# Mutating a minibinder against a Nocardia Clp R domain-containing protein

The target was a Clp R domain-containing protein from Nocardia, possibly a single domain of it, and the binder was an 87-residue minibinder.

Target sequence: MTQPDAALTLTPRTNWVFGYAQAVARERGHDYIGPEHLQLAILDNPDAVPVHVLGSLGGEPREIAETLRSAMRSDAYEPAANRNRIVGAAGDLARRFGHDYIGVEHLQLALLRNRECLAIRELAGAGVCLDEFEAALTEQMRS

Starting binder: SDEKLEELEKELLKELEKSKKKLEKILKEKGFKNVKITPAYTYVREDGRLVPRGGLSIESTDLDDIQDIINIMVKNDIPISRSEDSQ

Predicted structure:
């Protein structure tokens, strides 16, 4: 039985998220992109599926993004190392859905797997029910 | 004007080609294989003017390589592609 080895590609919106996250990292003197940079980039993209889903659940992406920006400036923030393999986890999720691409929704699901990182703690702290967010994202991806 | 925009576009493409060569050198030194690097740009409106903006897009069969390469690009100020025509 032949297993497909086709490379997964980042969608244009996913590429945009990484480019935005690069600007966030550069501004802060970080030499890597981690969960916080990606989550901020997603929240600042009003057309992204996760932002639409978040809004439908009563979340306020702009306010959450501002809180995350503030948290990233605090002395208590210890930037995550490259060890969060977010792209790899997003790719695994994409393959499980039968997708040959990595979209922003896959990135958001991958981020939600690490509920202890600052990015996801800030979502929860803002009142986002993480289980509902994950379920709603999963439901969007079935269509 | 169209001539000014064409000149900006030409300069951007030169910058992206230099960035691509810089990244290829780093990736070769670090032993990355099977990486496709594609320059891409789009037009954005800045201060009422249409301006080309671009970066490099990365493809690889190893997804952990993509994340490592992106971090290399951040460390070395190599622009990552941003596109306004997302789906």
């Amino acid at each position: 039985m032949t297993q497909p080895d086709a490379a997964l590609t980042l969608t244009p919106r996913t590429n945009w998220v990484f480019g935005y996250a690069q600007a966030v990292a550069r501004e802060r003197g970080h030499d890597y992109i981690g969960p916080e940079h990606l989550q901020l980039a997603i929240l600042d993209n009003p057309d992204a599926v996760p932002v639409h889903v978040l809004g439908s659940l009563g979340g306020e992406p702009r306010e959450i993004a501002e809180t995350l920006r503030s948290a990233m400036r605090s002395d208590a923030y210890e930037p995550a190392a490259n060890r969060n393999r977010i792209v790899g986890a997003a790719g695994d999720l994409a393959r499980r859905f039968g997708h040959d691409y990595i979209g922003v929704e896959h990135l958001q699901l991958a981020l939600l797997r690490n509920r202890e990182c600052l990015a996801i703690r800030e979502l929860a702290g803002a009142g986002v029910c993480l289980d509902e967010f994950e379920a709603a994202l999963t439901e969007q991806m079935r269509s | 004007s169209d001539e000014k925009l064409e000149e900006l576009e030409k300069e951007l493409l030169k910058e992206l080609e230099k960035s691509k060569k810089k990244l290829e050198k780093i990736l070769k030194e670090k032993g990355f294989k099977n990486v496709k690097i594609t320059p891409a740009y789009t037009y954005v409106r800045e201060d009422g003017r249409l301006v080309p903006r671009g970066g490099l897009s990365i493809e690889s069969t190893d997804l952990d390589d993509i994340q490592d390469i992106i971090n290399i690009m951040v460390k070395n100020d190599i622009p990552i592609s941003r596109s306004e025509d997302s789906q």

All structures and binding effects described here were inferred by computation rather than observed.

The starting binder rested on the target through its second helix and the following loop. At one end of the helix, Leu63 lay against target Leu8, Val87, Gly88, Gly91 and Ile102, while binder Gln67 hydrogen-bonded to the target backbone and binder Asp68 paired with target Arg85. Further along, binder Ile70, Asn71 and Val74 covered a patch that included target Phe18, Tyr32 and Ile33.

In the binder's loop, Asp77 formed a salt bridge with target Arg26, and the backbones of Ile78 and Ile80 hydrogen-bonded to target Gln22. Binder Ile80 and Arg82 lay along the target helix carrying Phe18, Gly19 and Tyr20.

In each trial, a script mutated the best design so far, called the parent sequence.

## Trial 1: Lys10Glu/Gln67Glu

Lys10Glu/Gln67Glu was predicted to improve binding, and both mutations entered the parent sequence. Binder position 10, in the first helix, had no stable target contact before or after. In the second helix, Glu67 kept the hydrogen bonds to the backbone of target Ile86 and Val87, lost the one to Asn84 and added packing against Ile86. Elsewhere, binder Glu84 reached target Pro12, while binder Ile70 and Asn71 lost packing against target Ile33 and Tyr32, respectively. A carboxylate plausibly suited the backbone amides beside the target's positive Arg85, but neither mutation was tested alone.

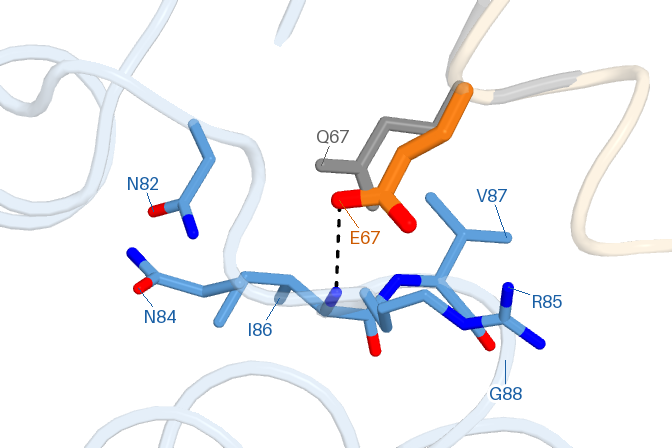
Gln67Glu near target Asn84, Arg85, Ile86 and Val87, with the old side chain gray, the new one orange and target residues blue. The close-ups each come from a single predicted structure, whose polar contacts are dashed; the discussion ignores those that don't recur across predictions.

## Trial 2: Ile80Ser/Arg82Val

Ile80Ser/Arg82Val was computed to be strongly unfavorable and was discarded. In the binder's loop, Ser80 kept the backbone hydrogen bond to target Gln22 but lost isoleucine's packing against Phe18, Gly19 and Gln22. Binder residue 82 switched from target Gly19 to Trp16, and binder Glu84 left target Pro12. Two shorter side chains probably covered the target helix less well.

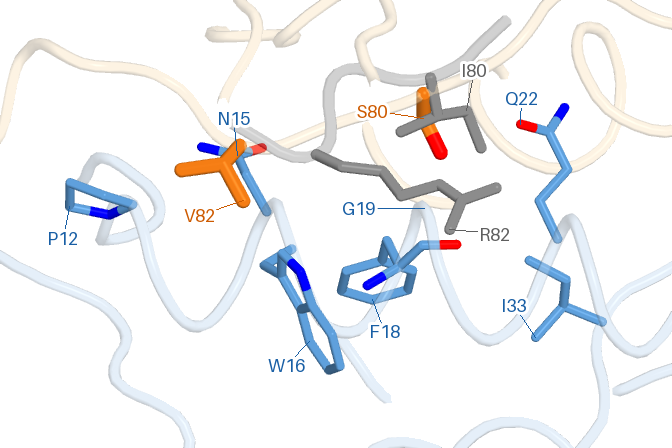
Ile80Ser/Arg82Val with target Trp16, Phe18, Gly19 and Gln22.

## Trial 3: Ser81Asp

Ser81Asp was computed to be favorable and was carried forward. Both side chains at this loop position only grazed target Asn15, Trp16 and Gly19, and binder Glu84 lost its contact with target Pro12. The contacts did not explain the gain.

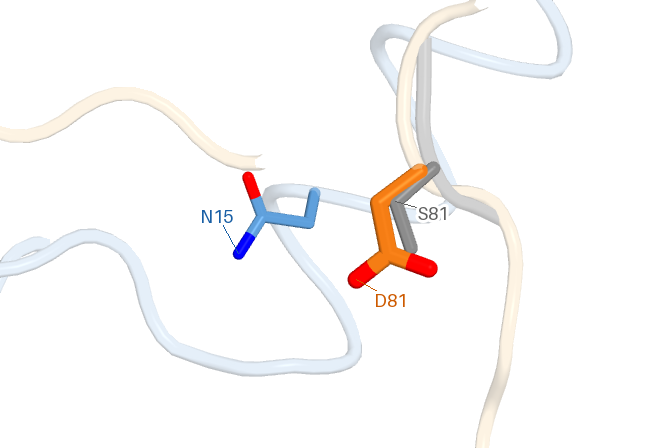
Ser81Asp beside target Asn15.

## Trial 4: Arg82Tyr/Gln87Val

The pair Arg82Tyr/Gln87Val was predicted to impair binding, so the parent sequence stood. Binder Arg82 had by now been lying across target Trp16, Gly19 and Tyr20. Tyrosine kept the first two and added a backbone hydrogen bond to Trp16, but lost Tyr20. At the binder's C terminus, Val87 gave up glutamine's contact with target Pro12. Either loss could have mattered.

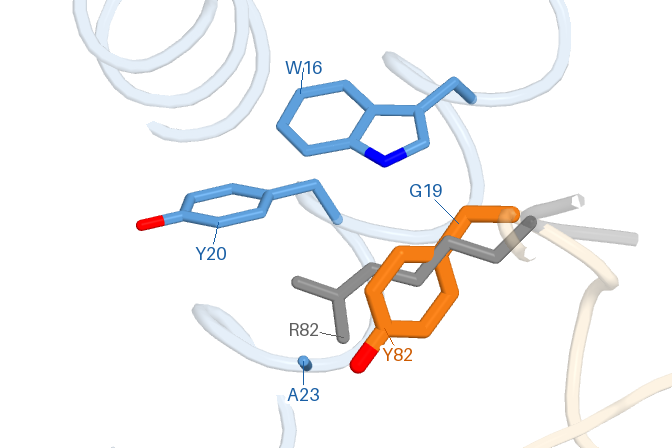
Arg82Tyr with target Trp16, Gly19, Tyr20 and Ala23.

## Trial 5: Asn71Trp/Ser86Asn

Asn71Trp/Ser86Asn was computed to be unfavorable and was dropped. On the binder's second helix, Asn71 had hydrogen-bonded to the backbone of target Ile33; tryptophan instead pressed against target Tyr32, Ile33 and Asn82. In the binder's loop, Asn86 gained contact with target Pro12 and Arg82 a backbone hydrogen bond to target Trp16, but binder Asp64 and Val74 lost packing against target Arg85 and Gln22, respectively. Extra bulk may have been a poor exchange for a well-placed hydrogen bond, although the two mutations were not separated.

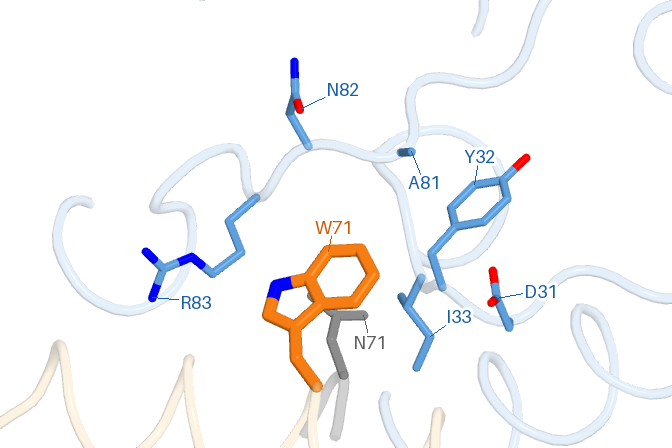
Asn71Trp near target Tyr32, Ile33 and Asn82.

## Trial 6: Arg82Gln

On its own, Arg82Gln was predicted to impair binding and was not kept. Glutamine in this loop position still touched target Trp16 and Gly19 but no longer reached Tyr20. Arginine is longer, and its flat, positive guanidinium group interacts well with aromatic rings, so both reach and charge may have counted.

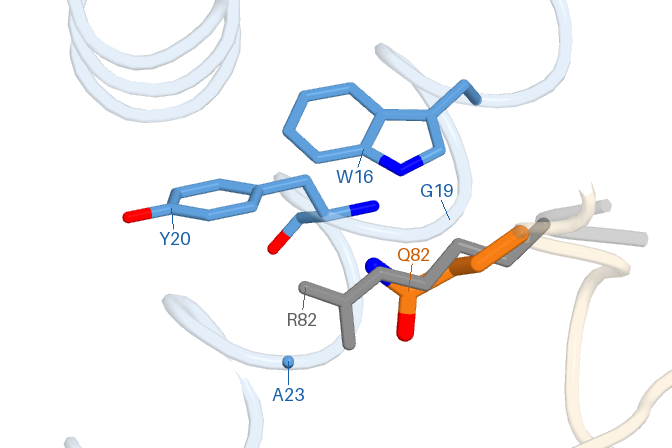
Arg82Gln beside target Trp16, Gly19 and Tyr20.

## Trial 7: Asp81Met/Arg82Gln

Asp81Met/Arg82Gln was computed to be unfavorable, leaving the parent sequence unchanged. Binder Met81, like aspartate, merely brushed target Asn15, Trp16 and Gly19. Binder Gln82 again missed target Tyr20, and binder Glu59 lost target Thr9. Methionine apparently found no packing that could offset the loss of arginine.

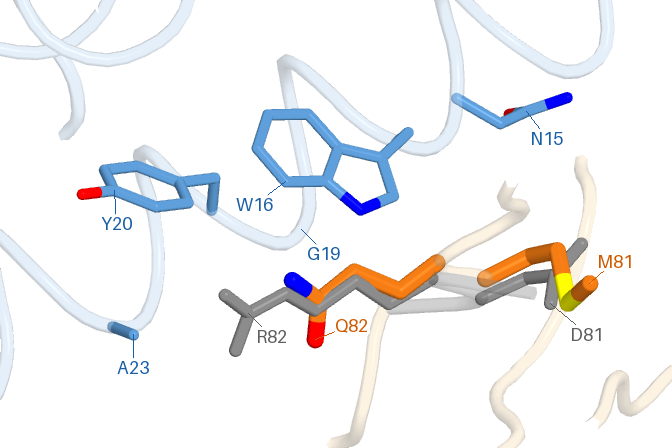
Asp81Met/Arg82Gln with target Asn15, Trp16, Gly19 and Tyr20.

## Trial 8: Arg45Glu

Arg45Glu was computed to be roughly neutral and was not adopted. Neither residue at this site in the binder's first strand made lasting contact with the target, which probably explains why a charge reversal was tolerated.

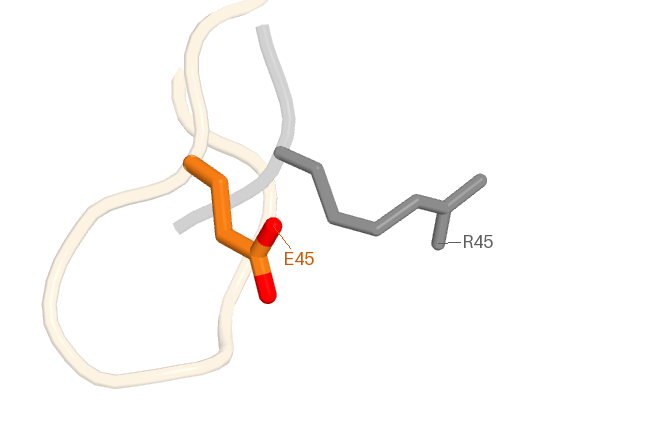
Arg45Glu, with no target residue near enough to be drawn.

## Trial 9: Glu59Phe/Ile78Met

Glu59Phe/Ile78Met was predicted to impair binding severely and was rejected. Phe59, on the binder's second strand, lay against target Thr9 as glutamate had, and Met78 in the loop retained the backbone hydrogen bond to target Gln22. These unchanged contacts explained neither the penalty nor which mutation caused it.

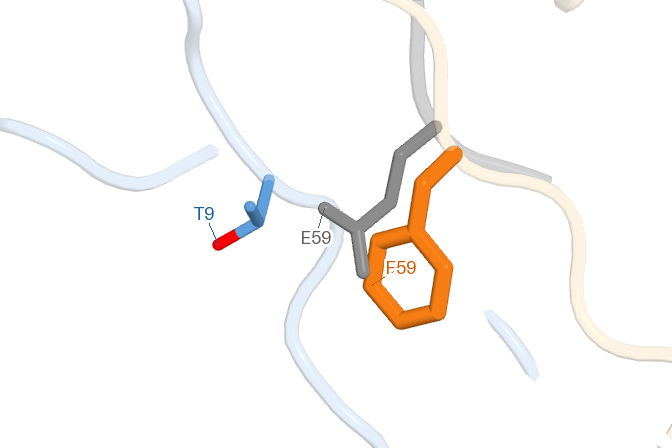
Glu59Phe beside target Thr9.

## Trial 10: Ser60Thr

Ser60Thr was computed to be unfavorable, and serine stayed. This loop residue had lightly touched target Ala7 and Leu8, whereas threonine held no stable contact. Its binder neighbors also let go, Glu59 of target Thr9 and Thr61 of target Ala7. Threonine branches close to the backbone and may have altered the local shape.

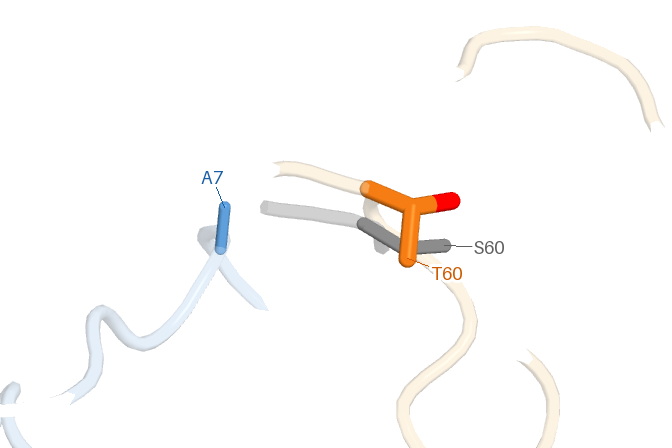
Ser60Thr near target Ala7.

## Trial 11: Glu59Ser/Asp77Ser

Together, Glu59Ser/Asp77Ser were predicted to impair binding and were set aside. Binder Ser59 only skimmed target Thr9, and binder Ser77 replaced the salt bridge to target Arg26 with a hydrogen bond. Removing the negative charge opposite that arginine was a plausible cost, though it was not isolated.

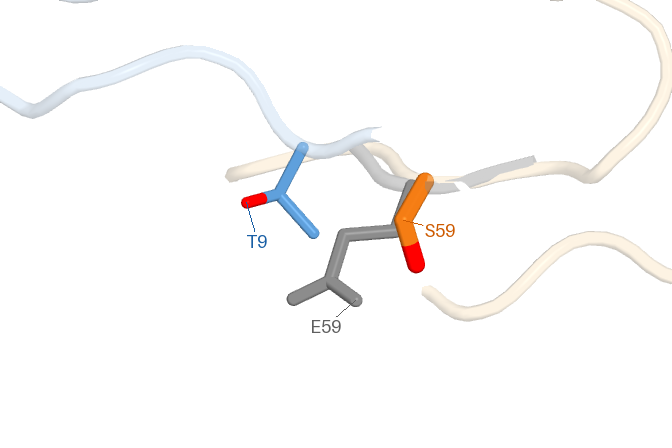
Glu59Ser beside target Thr9.

## Trial 12: Ser57Gln/Ile80Ser

Ser57Gln/Ile80Ser was computed to be unfavorable and was not retained. On the binder's second strand, Ser57 had grazed target Asn15, and glutamine added only glancing contacts with Thr9, Leu10 and Pro12. Binder Ser80 gained a hydrogen bond to target Gln22 but again lost the packing against Phe18, Gly19 and Gln22, while binder Arg82 lost target Trp16. As in trial 2, the result suggested a need for nonpolar bulk at position 80.

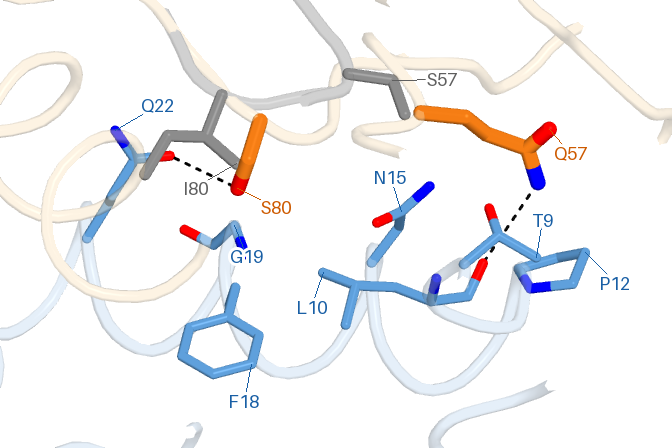
Ser57Gln/Ile80Ser with target Pro12, Asn15, Phe18, Gly19 and Gln22.

## Trial 13: Ser60Gln/Asp64Phe

Ser60Gln/Asp64Phe was predicted to impair binding greatly, so neither mutation was kept. Binder Gln60 settled against target Ala7. Phe64, on the second helix, kept a backbone hydrogen bond to target Arg85 but lost aspartate's packing against it. Binder Glu59, Thr61 and Leu63 also separated from target Thr9, Ala7 and Ile102, respectively. The larger side chains may have unseated this end of the interface, and losing an acid beside arginine may have added to the cost.

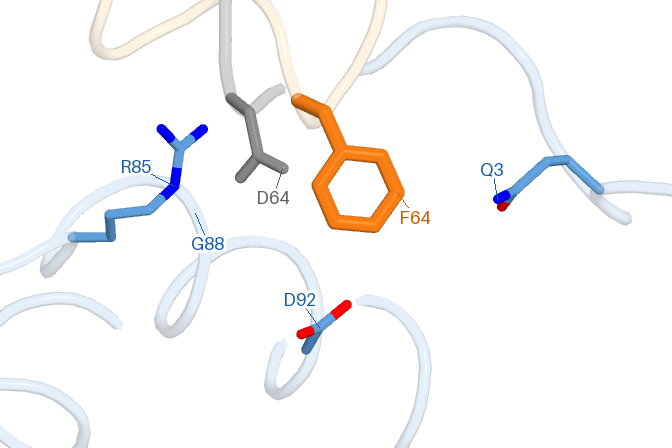
Asp64Phe near target Arg85, Gly88 and Asp92.

## Trial 14: Leu8Lys/Arg82Glu

Leu8Lys/Arg82Glu was computed to be highly unfavorable and was discarded. Binder Glu82 retained only target Gly19, losing both Trp16 and Tyr20, consistent with a preference for a long, positive side chain there. Binder position 8 had no stable target contact in either form, though lysine could have disturbed the first helix's packing within the binder.

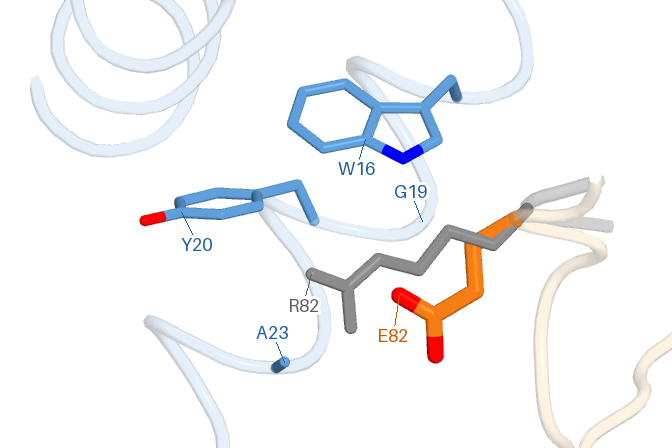
Arg82Glu with target Trp16, Gly19 and Tyr20.

## Trial 15: Ile70Phe

Ile70Phe was predicted to improve binding and joined the parent sequence. From the binder's second helix, isoleucine had touched target Phe18; phenylalanine kept that contact and also reached Leu10. The larger aromatic side chain probably filled this hydrophobic patch better. The gain came although binder Glu59, Thr61 and Ile66 lost contact with target Thr9, Ala7 and Val87, respectively, which cautions against blaming earlier setbacks on the first two contacts alone.

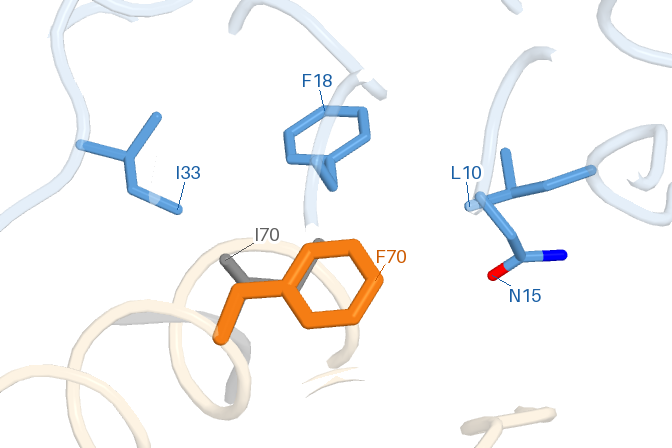
Ile70Phe among target Leu10, Asn15, Phe18 and Ile33.

## Trial 16: Pro39Lys

Pro39Lys was predicted to leave binding about the same, and the parent sequence kept proline. This position in the binder's first strand made no persistent target contact with either residue, consistent with its having little role in the interface.

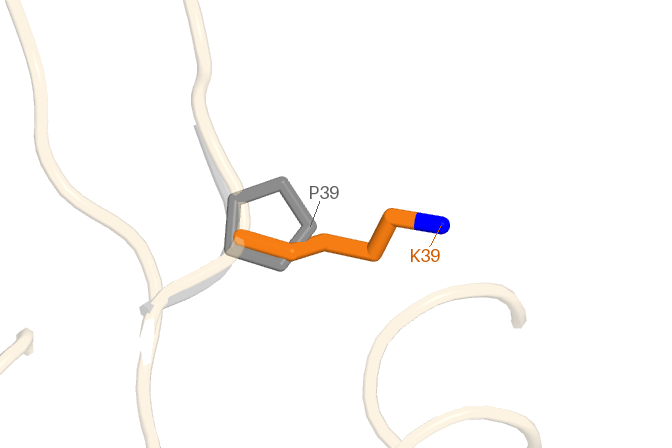
Pro39Lys, with no target residue close enough to appear.

## Trial 17: Ile78Asn

The single mutation Ile78Asn was computed to be strongly unfavorable and was rejected. The binder's loop lost the backbone hydrogen bond from position 78 to target Gln22, and binder Arg82 lost target Tyr20. Since asparagine has the same backbone atoms, the hydrophobic isoleucine side chain had probably helped hold the loop in place.

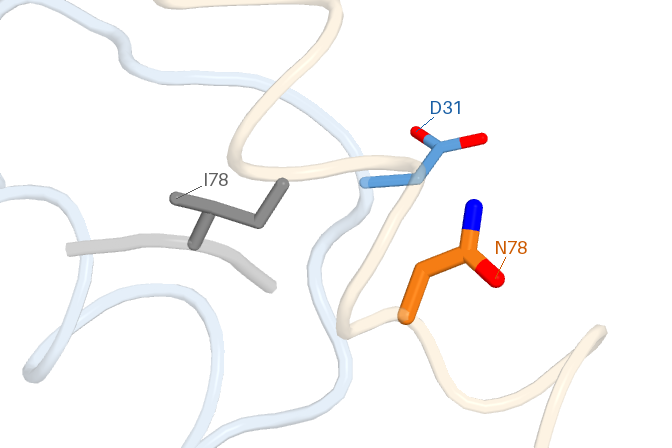
Ile78Asn near target Asp31, with the old binder superimposed on the new pose.

## Trial 18: Asp85Arg

Asp85Arg was computed to be about neutral and was not carried forward. Near the binder's C terminus, aspartate had rested on target Pro12. Arginine instead lay against target Trp16 and formed a salt bridge with Asp47, while binder Glu84 took over at target Pro12. New contacts, even a salt bridge, thus did not guarantee better predicted binding.

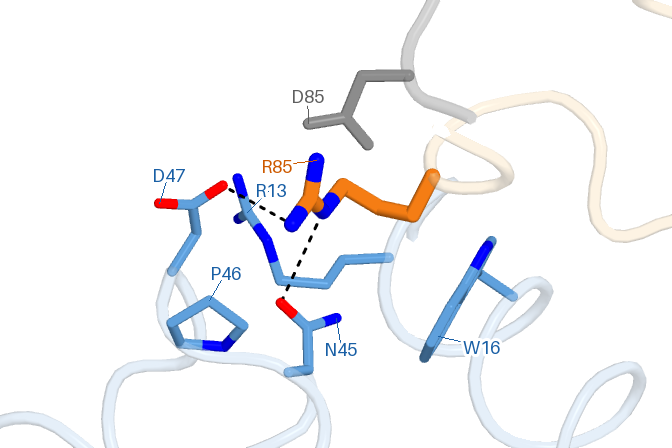
Asp85Arg near target Trp16 and Asp47, with the old binder superimposed on the new pose.

## The final design

The best design carried Lys10Glu/Gln67Glu/Ile70Phe/Ser81Asp, from trials 1, 3 and 15. It was computed to be far more favorable than the starting binder, and its interface was predicted with confidence.

Final binder: SDEKLEELEEELLKELEKSKKKLEKILKEKGFKNVKITPAYTYVREDGRLVPRGGLSIESTDLDDIEDIFNIMVKNDIPIDRSEDSQ

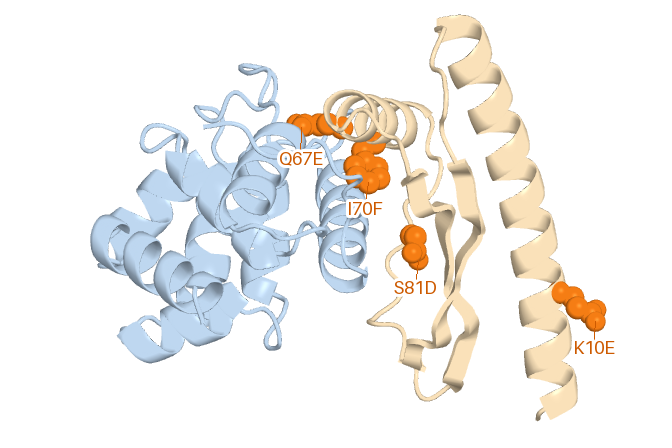
The final complex, with the target pale blue, the binder pale orange and side chains that differ from the start as orange spheres.

## What this target wants from a binder

Along the binder's second helix, the predictions favored hydrophobic contacts interspersed with polar ones. Phenylalanine was preferred to isoleucine at position 70, against target Leu10 and Phe18. Binder Leu63 and Val74, never varied, covered the patches around target Val87 and Tyr32, respectively. Binder Glu67 hydrogen-bonded to the backbone of target Arg85 through Val87, and binder Asn71 to that of target Ile33. The binder acids Asp64, Asp68 and Asp77 paired with target Arg85, Arg83 and Arg26, respectively. Support for these polar choices came only from modelled contacts and paired mutations.

In the binder's loop, the predictions favored isoleucine at 78 and 80, with both backbones bonded to target Gln22, and arginine at 82, spanning target Trp16, Gly19 and Tyr20. Aspartate was preferred to serine at binder position 81, for reasons the contacts did not reveal.

The predictions argued against asparagine at binder position 78, threonine at 60 and every tested replacement of Arg82. Less directly, through paired mutations, they also disfavored serine at 80, bulky aromatics at 64 or 71, and loss of the negative charge at 77.